# Substitutions in a minibinder against a KaiB domain protein

The starting design was an 88-residue minibinder directed at a KaiB domain-containing protein from Rhodospirillales. All structures and binding effects described here were computed, and none was measured.

Target: MLGRGRHRSLSPYGHIKLALFVDGGLLSTFVLKQVDDLKEEFDIQDDQLTTYNVRDDIEVAMEYNIIACPTLVRLDVRPPRFLIGELRNRAMVLAFLNINAADGKQG

Starting design: SKKEELKELRKEVLDLNKEIHELRIKKGLPPFQPPPDFMHELEDMSEERQIKALKILIRMLREVVENPGEEPPDDEFWAELRRRVREQ

Folding the sequences together gives this model.
């Protein structure tokens, strides 16, 4: 079981690249914690997710047309896919993570 | 410049959305979710068109902030934005 979370080809989510855009508000702070839980549950590594504060990184937010925070972005698909707001709705989170470039099943 | 104006307009949109989110948290309501199609439509617009679209969006967001309890359902808000943007 040597570093199971570090073998991305064995994880169904090892190919996912994420950006999280936050703004320092209460909802963004809440989502930062939810994202930590999500990374643990789905074995998403630190190098798969970058967090941007839009007050510090407006040019990155412009690049991805971010107009609301918090926003989680799937960068590994074209066009990028977005999940806006808090991550309480598990069905929406699962659908977002299961957007599959190879199969298209959302679940 | 157009790029600097776009930067300022996007900051304003983000600030207004943050304010709306804080109001919605107090009411237990979800935040706005921009339709993916609109996000891609913005990307395809010239800088001049983006400036005009963002100014319309800012005006509509300010109406939400300033008129609590009178806001349209979210899907109607985004549909109306698209309509106004197309009419420019």
């Amino acid at each position: 079981m040597l570093g199971r979370g570090r073998h991305r080809s064995l994880s169904p989510y090892g190919h996912i690249k994420l950006a999280l855009f936050v703004d320092g508000g209460l909802l963004s702070t809440f989502v930062l914690k939810q994202v930590d839980d999500l990374k643990e549950e789905f074995d998403i590594q630190d190098d798969q997710l970058t967090t941007y504060n839009v007050r510090d990184d407006i040019e990155v937010a412009m690049e991805y047309n971010i107009i609301a925070c918090p926003t989680l972005v799937r960068l590994d698909v074209r066009p990028p896919r977005f999940l806006i707001g808090e991550l309480r709705n598990r069905a929406m989170v699962l659908a977002f993570l299961n957007i599959n470039a190879a199969d298209g099943k959302q679940g | 410049s157009k790029k600097e104006e776009l930067k300022e307009l996007r900051k304003e949109v983000l600030d207004l959305n943050k304010e709306i989110h804080e109001l919605r948290i107090k009411k237990g309501l979800p935040p706005f979710q921009p339709p993916p199609d609109f996000m891609h439509e913005l990307e395809d617009m010239s800088e001049e068109r983006q400036i005009k679209a963002l100014k319309i969006l800012i005006r509509m967001l300010r109406e939400v902030v300033e008129n609590p309890g009178e806001e349209p359902p979210d899907d109607e808000f985004w549909a109306e934005l698209r309509r106004r943007v197309r009419e420019q």

The binder's first helix lay across the target's Ile58, Met62, Asn65–Cys69 loop and Leu27. A connecting loop and the second helix reached the target's strand residues Phe82 and Ile84. Each variant was compared with its parent, the best design at that point. Below, substitutions are in the binder, and three-letter names denote target residues unless assigned to the binder.

## The first helix and connecting loop

The first variant combined leucine 14 to glycine with lysine 18 to arginine. The leucine had rested on Val54, Ile66, Ile67 and Ala68, and the lysine on Asp23, near the like-charged Arg55. If both were applied, binding was predicted to drop sharply. No reliable pose emerged. Glycine probably left a hydrophobic gap and loosened the helix, although arginine may have contributed.

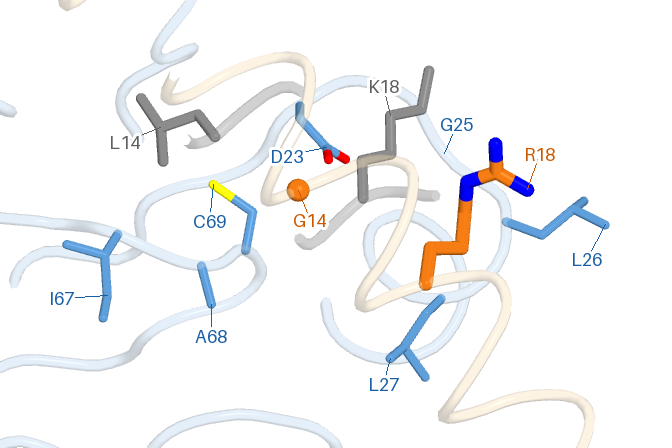
Leucine 14 to glycine and lysine 18 to arginine near Asp23, Ile67 and Ala68, with old side chains gray, new ones orange and target residues blue. Only one of the repeated predictions is pictured each time, with dashes for its possible hydrogen bonds; only those that persist from model to model count as bonds in the text.

Glutamate 22 to aspartate changed a residue with no persistent contact, while proline 31 to glutamate changed one resting on Leu27. With both, predicted binding came out much stronger, and this variant became the parent. The aspartate hydrogen-bonded to the Leu26 backbone. The new glutamate kept Leu27, reached Gly85 and bonded to the Glu86 backbone, despite that residue's like charge. The binder's Lys26 also met Leu26, and its His40 bonded to the Pro80 backbone. The added backbone bonds plausibly explained the gain, which belonged to the pair.

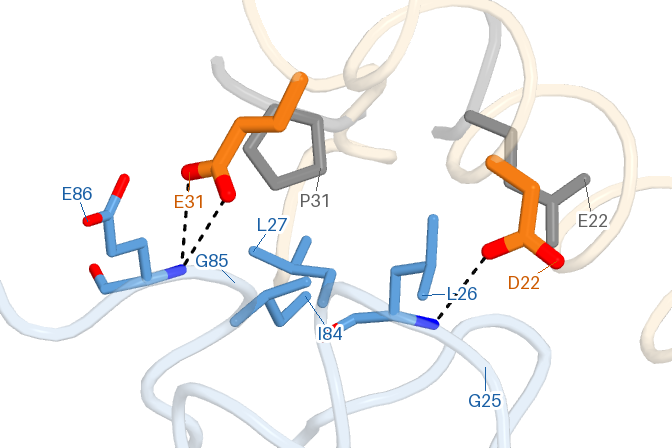
Proline 31 to glutamate and glutamate 22 to aspartate, with Leu26, Leu27, Gly85 and Glu86.

Arginine 10 to glutamate was paired with lysine 18 to tyrosine. The arginine had touched Met62 and hydrogen-bonded to Asn65; the lysine lay against Asp23 and Gly25. This variant's predicted binding was judged far worse than the parent's. It could not be placed with confidence. Losing two positive charges near acidic target residues may have been responsible.

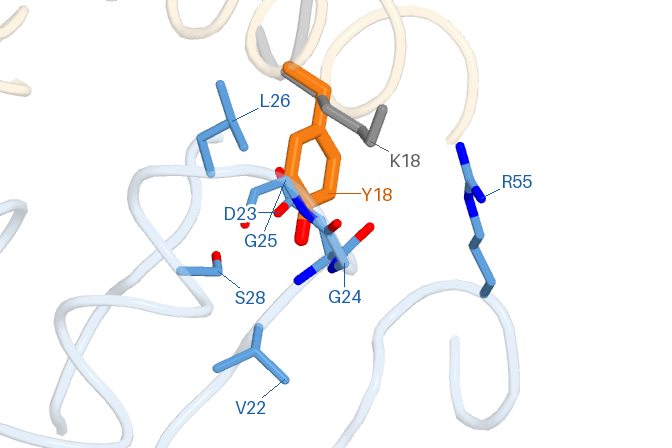
Lysine 18 to tyrosine, laid onto the parent's pose, near Asp23, Gly25 and Arg55.

## Contacts from Ile58 to Ile84

Leucine 57 to phenylalanine altered a third-helix residue that only grazed Ile67. Adding it was expected to weaken binding. The ring settled against Ile67, but the binder's Met39 lost Asn65 and its His40 lost Pro79 and Pro80, suggesting that the extra bulk displaced the second helix.

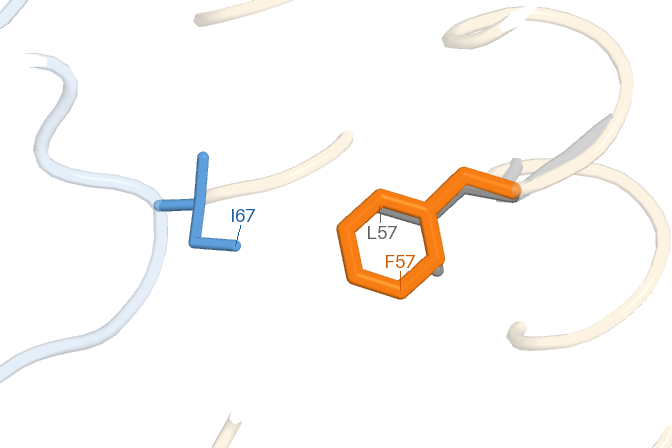
Leucine 57 to phenylalanine beside Ile67.

Lysine 7 to glutamate accompanied proline 36 to phenylalanine. The lysine had lain on Ile58 and Met62 and formed a salt bridge with Glu59; the proline, in the connecting loop, touched Ile84. The prediction: a far worse binder. The glutamate retained only Met62, while the phenylalanine added Phe82. Replacing the salt bridge with like charges was a likely cost, though the proline's rigidity may also have mattered.

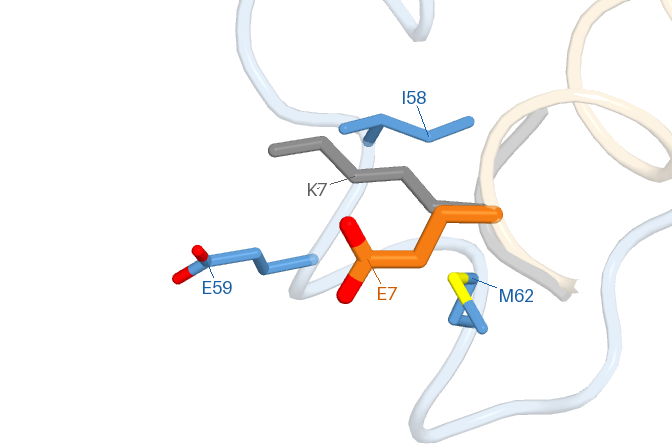
Lysine 7 to glutamate, with Ile58, Glu59 and Met62.

Methionine 39 to proline replaced a second-helix side chain contacting Asn65, Ile66, Phe82 and Ile84. Introduced into the parent, it produced a predicted gain in binding and was retained. Proline touched Asn65 and Phe82, and its backbone hydrogen-bonded to Asn65. Its rigid ring may have held the start of the helix in position for that bond.

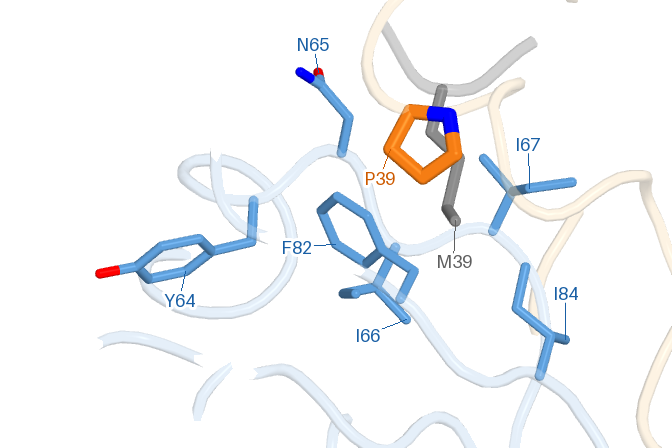
Methionine 39 to proline, with Asn65, Ile66, Phe82 and Ile84.

Histidine 40 to phenylalanine came with arginine 84 to lysine. The histidine had touched Pro79, Pro80 and Phe82 and bonded to the Pro80 backbone; the arginine made no lasting contact. If both were applied, binding was expected to fall. The lysine stayed clear of the target, and the phenylalanine kept only Phe82, probably costing affinity in the model because its ring could not donate the hydrogen bond.

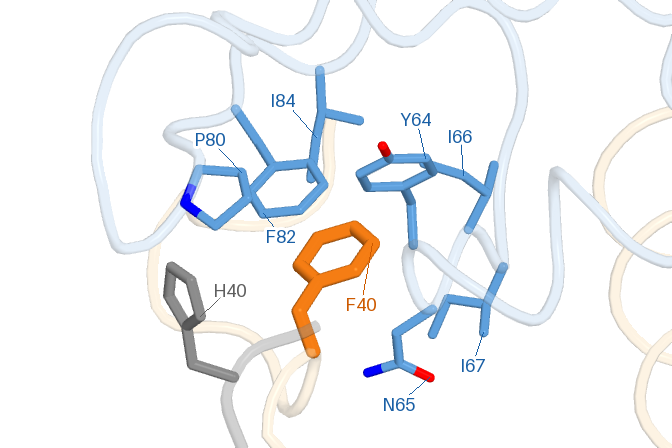
Histidine 40 to phenylalanine, with Asn65, Pro80 and Phe82.

Proline 39 to leucine and glutamate 43 to arginine replaced two residues hydrogen-bonded to Asn65. With these substitutions, modelled binding came out weaker than the parent's. Leucine reached Ile67, Phe82 and Ile84, and arginine lay against Asn65, but both bonds disappeared, as did the binder's bond to Pro80. The extra hydrophobic contact apparently did not compensate.

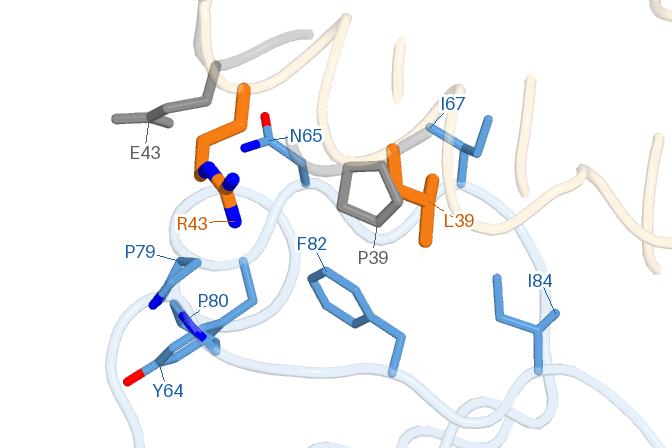
Proline 39 to leucine and glutamate 43 to arginine, with Asn65, Ile67, Phe82 and Ile84.

Arginine 10 to phenylalanine was combined with histidine 40 to asparagine. The arginine had bonded to Asn65 and the Met62 backbone, and the histidine to the Pro80 backbone. This variant's computed binding was judged better, and it became the parent. The phenylalanine nestled against Met62, Asn65, Ile66 and Ile67, while the smaller asparagine preserved the Pro80 bond. The ring plausibly suited this largely hydrophobic patch, although neither substitution was tried alone.

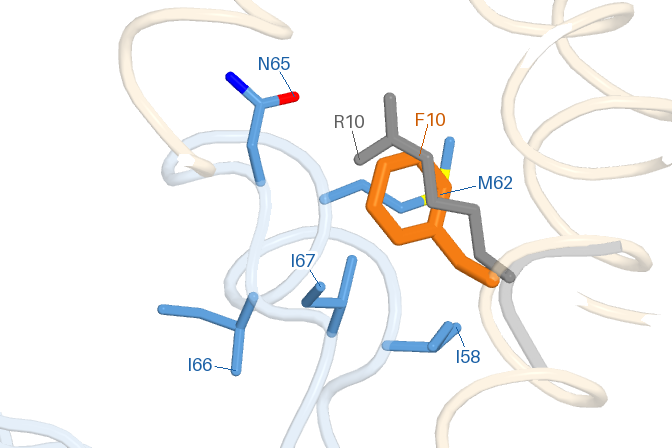
Arginine 10 to phenylalanine, with Met62, Asn65, Ile66 and Ile67.

## The central patch and the Pro80 edge

Leucine 14 to isoleucine changed the residue seated on Val54, Ile66, Ile67 and Ala68. Adding it was predicted to make little difference, and the parent was kept. Isoleucine retained all but Ala68, presumably because its size and hydrophobicity matched leucine's.

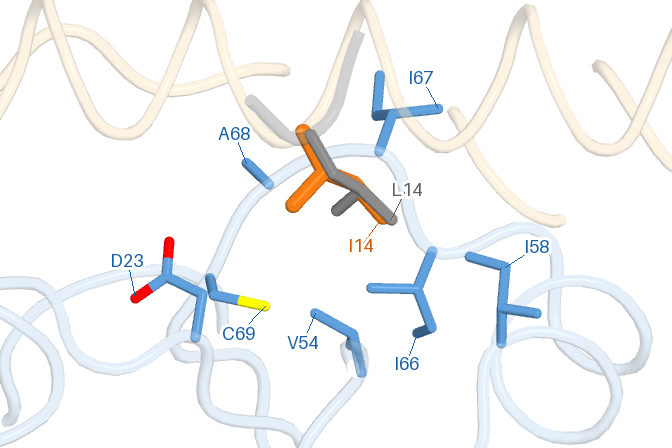
Leucine 14 to isoleucine, with Val54, Ile66, Ile67 and Ala68.

Asparagine 40 to phenylalanine replaced the side chain bonded to the Pro80 backbone. The modelled result: a much poorer binder. The ring found no stable partner, and the binder's Phe10, Glu31 and Gln33 also lost contacts. This single substitution suggested that a hydrogen-bond donor here helped to seat the wider interface.

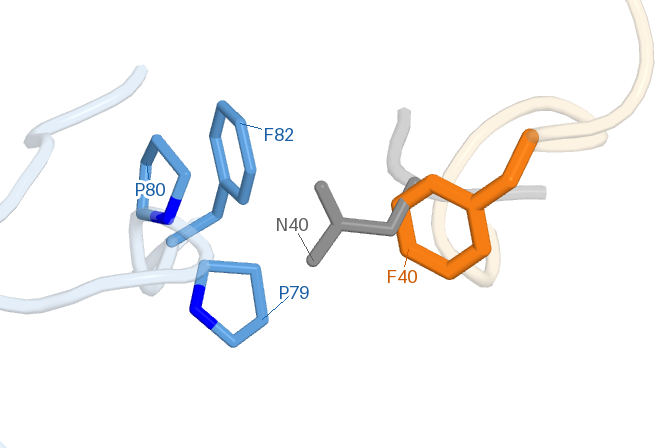
Asparagine 40 to phenylalanine near Pro79, Pro80 and Phe82.

Leucine 14 to phenylalanine, on the patch around Val54 and Ile67, was paired with leucine 42 to glycine, at a second-helix position touching Asn65. Introduced into the parent, they produced a large predicted loss in binding. The new ring reached Ile58 and Ala61, but the binder's Phe10 lost Ile66 and Ile67, and the glycine made no stable contact. Crowding between the rings or a loosened second helix could have been the cause.

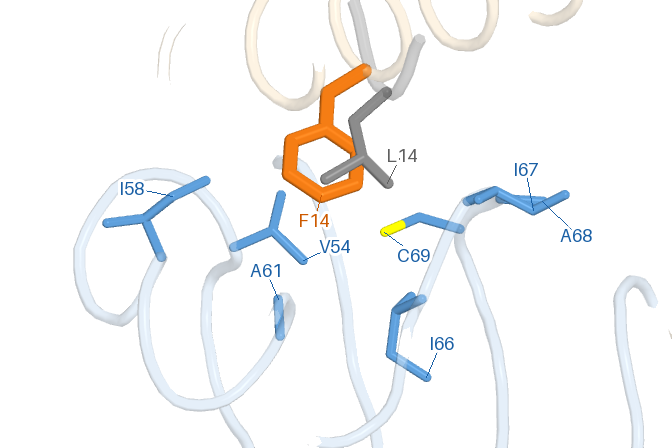
Leucine 14 to phenylalanine, with Val54, Ile58, Ala61 and Ile67.

Glutamine 33 to proline joined asparagine 40 to phenylalanine. The glutamine had lain on Ile84 and Gly85, and the asparagine bonded to Pro80. If both were applied, binding was predicted to fall steeply. Neither replacement engaged the target, and the pose shifted, taking the binder's Leu14 off Ile66 and Ala68. Because the phenylalanine had been damaging alone, the proline's share remained unknown.

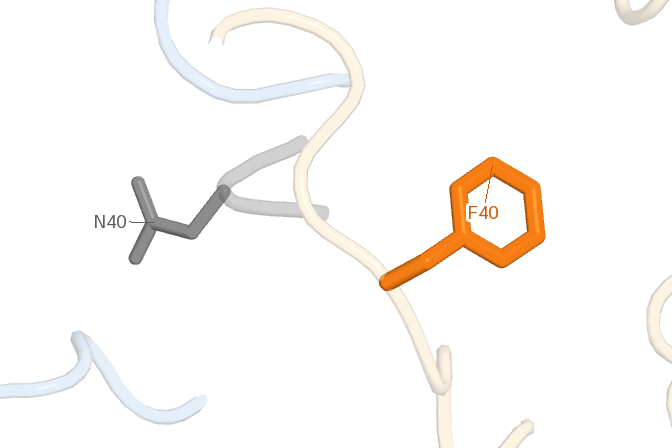
Asparagine 40 to phenylalanine, with the parent laid onto the new pose and no target residue near enough to draw.

## Around the Asn65–Cys69 loop

Histidine 21 to alanine removed a first-helix side chain bonded to the Cys69 backbone. With alanine, computed binding came out about equal to the parent's, and the substitution was not retained. Alanine made no lasting contact, so this bond appeared dispensable.

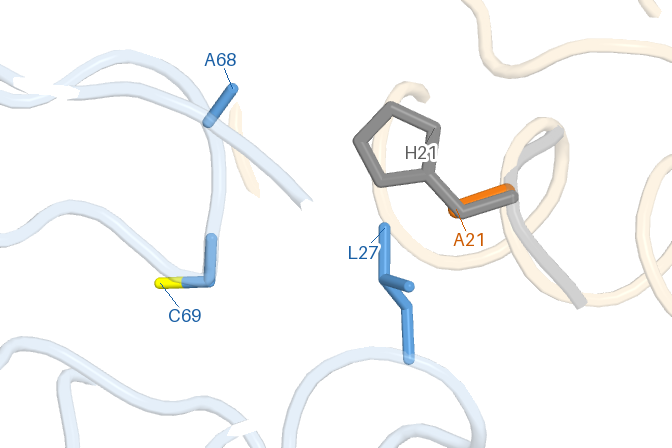
Histidine 21 to alanine near Leu27, Ala68 and Cys69.

Lysine 18 to leucine was combined with leucine 54 to tyrosine. The lysine had touched Asp23, Gly25 and Arg55; the leucine, in the third helix, merely brushed Ile67. This variant's predicted binding was judged worse. The new leucine met Asp23 and Cys69, and the tyrosine bonded to Asn65, but the binder's Leu14 lost Ile66 and Ala68. Disturbed central packing may have outweighed any relief of repulsion from Arg55.

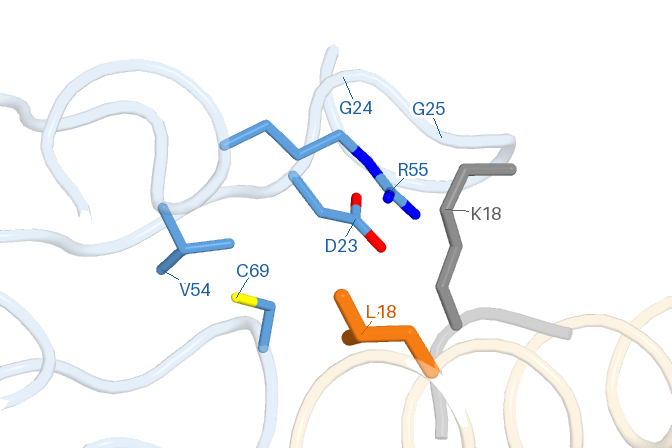
Lysine 18 to leucine, with Asp23, Gly25, Arg55 and Cys69.

Phenylalanine 38 to leucine changed a second-helix residue resting on Ile67, and glutamate 66 to lysine changed one without steady contact. Adding them was expected to leave binding about the same, so the parent stood. The lysine remained unengaged and the binder's Trp78 lost Ile67, but leucine still covered that residue, which apparently sufficed.

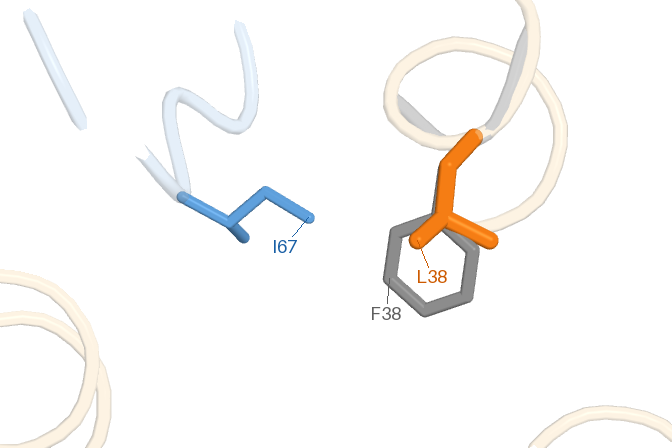
Phenylalanine 38 to leucine beside Ile67.

Phenylalanine 10 to alanine accompanied asparagine 40 to phenylalanine. The original ring had covered Met62, Asn65, Ile66 and Ile67, and the asparagine bonded to Pro80. The computed outcome: a far weaker binder. Alanine reached only Ile58 and Met62, and the new ring scarcely met Asn65. Lost packing probably contributed, but the substitution at position 40 could have explained the decline alone.

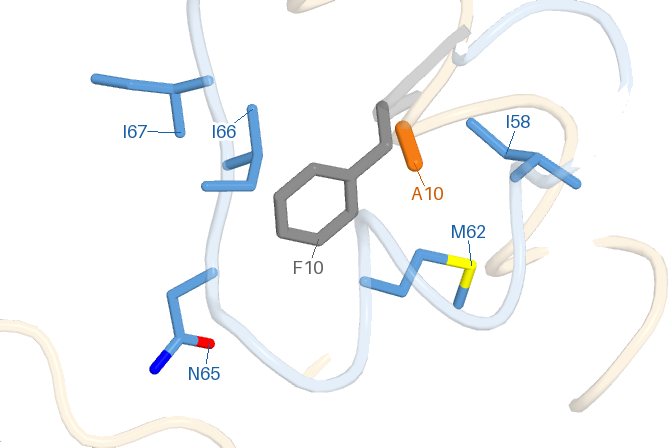
Phenylalanine 10 to alanine, with Ile58, Met62, Asn65 and Ile67.

## The final design and the target's preferences

The best design carried arginine 10 to phenylalanine, glutamate 22 to aspartate, proline 31 to glutamate, methionine 39 to proline and histidine 40 to asparagine. Its interface was confidently modelled, and its predicted binding far exceeded the starting design's.

Final design: SKKEELKELFKEVLDLNKEIHDLRIKKGLPEFQPPPDFPNELEDMSEERQIKALKILIRMLREVVENPGEEPPDDEFWAELRRRVREQ

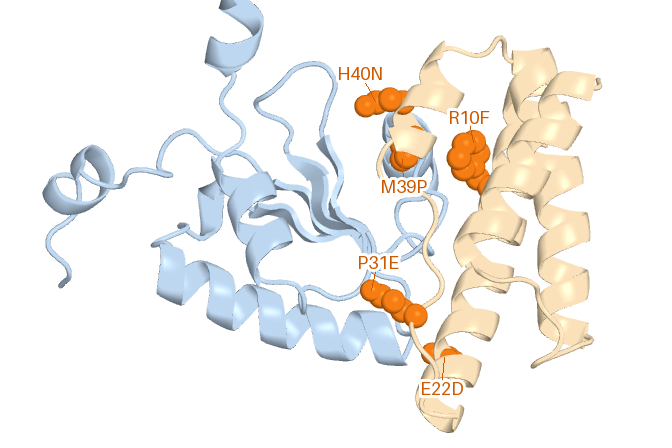
The final complex, with the target pale blue, the binder pale orange and side chains differing from the start as orange spheres.

The predictions favored hydrophobic cover around Ile67: phenylalanine at binder position 10, leucine or isoleucine at 14, and phenylalanine or leucine at 38. Around that center they favored hydrogen bonds, with proline at 39 presenting its backbone to Asn65 and a donor such as asparagine at 40 reaching Pro80. Aspartate at 22 and glutamate at 31, bonded to the Leu26 and Glu86 backbones, were supported as a pair, whereas the binder's His21 was expendable.

The clearest substitutions to avoid were phenylalanine at 40 or 57. Paired substitutions argued more tentatively against glutamate at 7 or 10, glycine or phenylalanine at 14, glycine at 42, and replacing the binder's Lys18 or Glu43. Overall, the predictions favored added hydrophobic contact only where the central packing and the bond to Pro80 survived.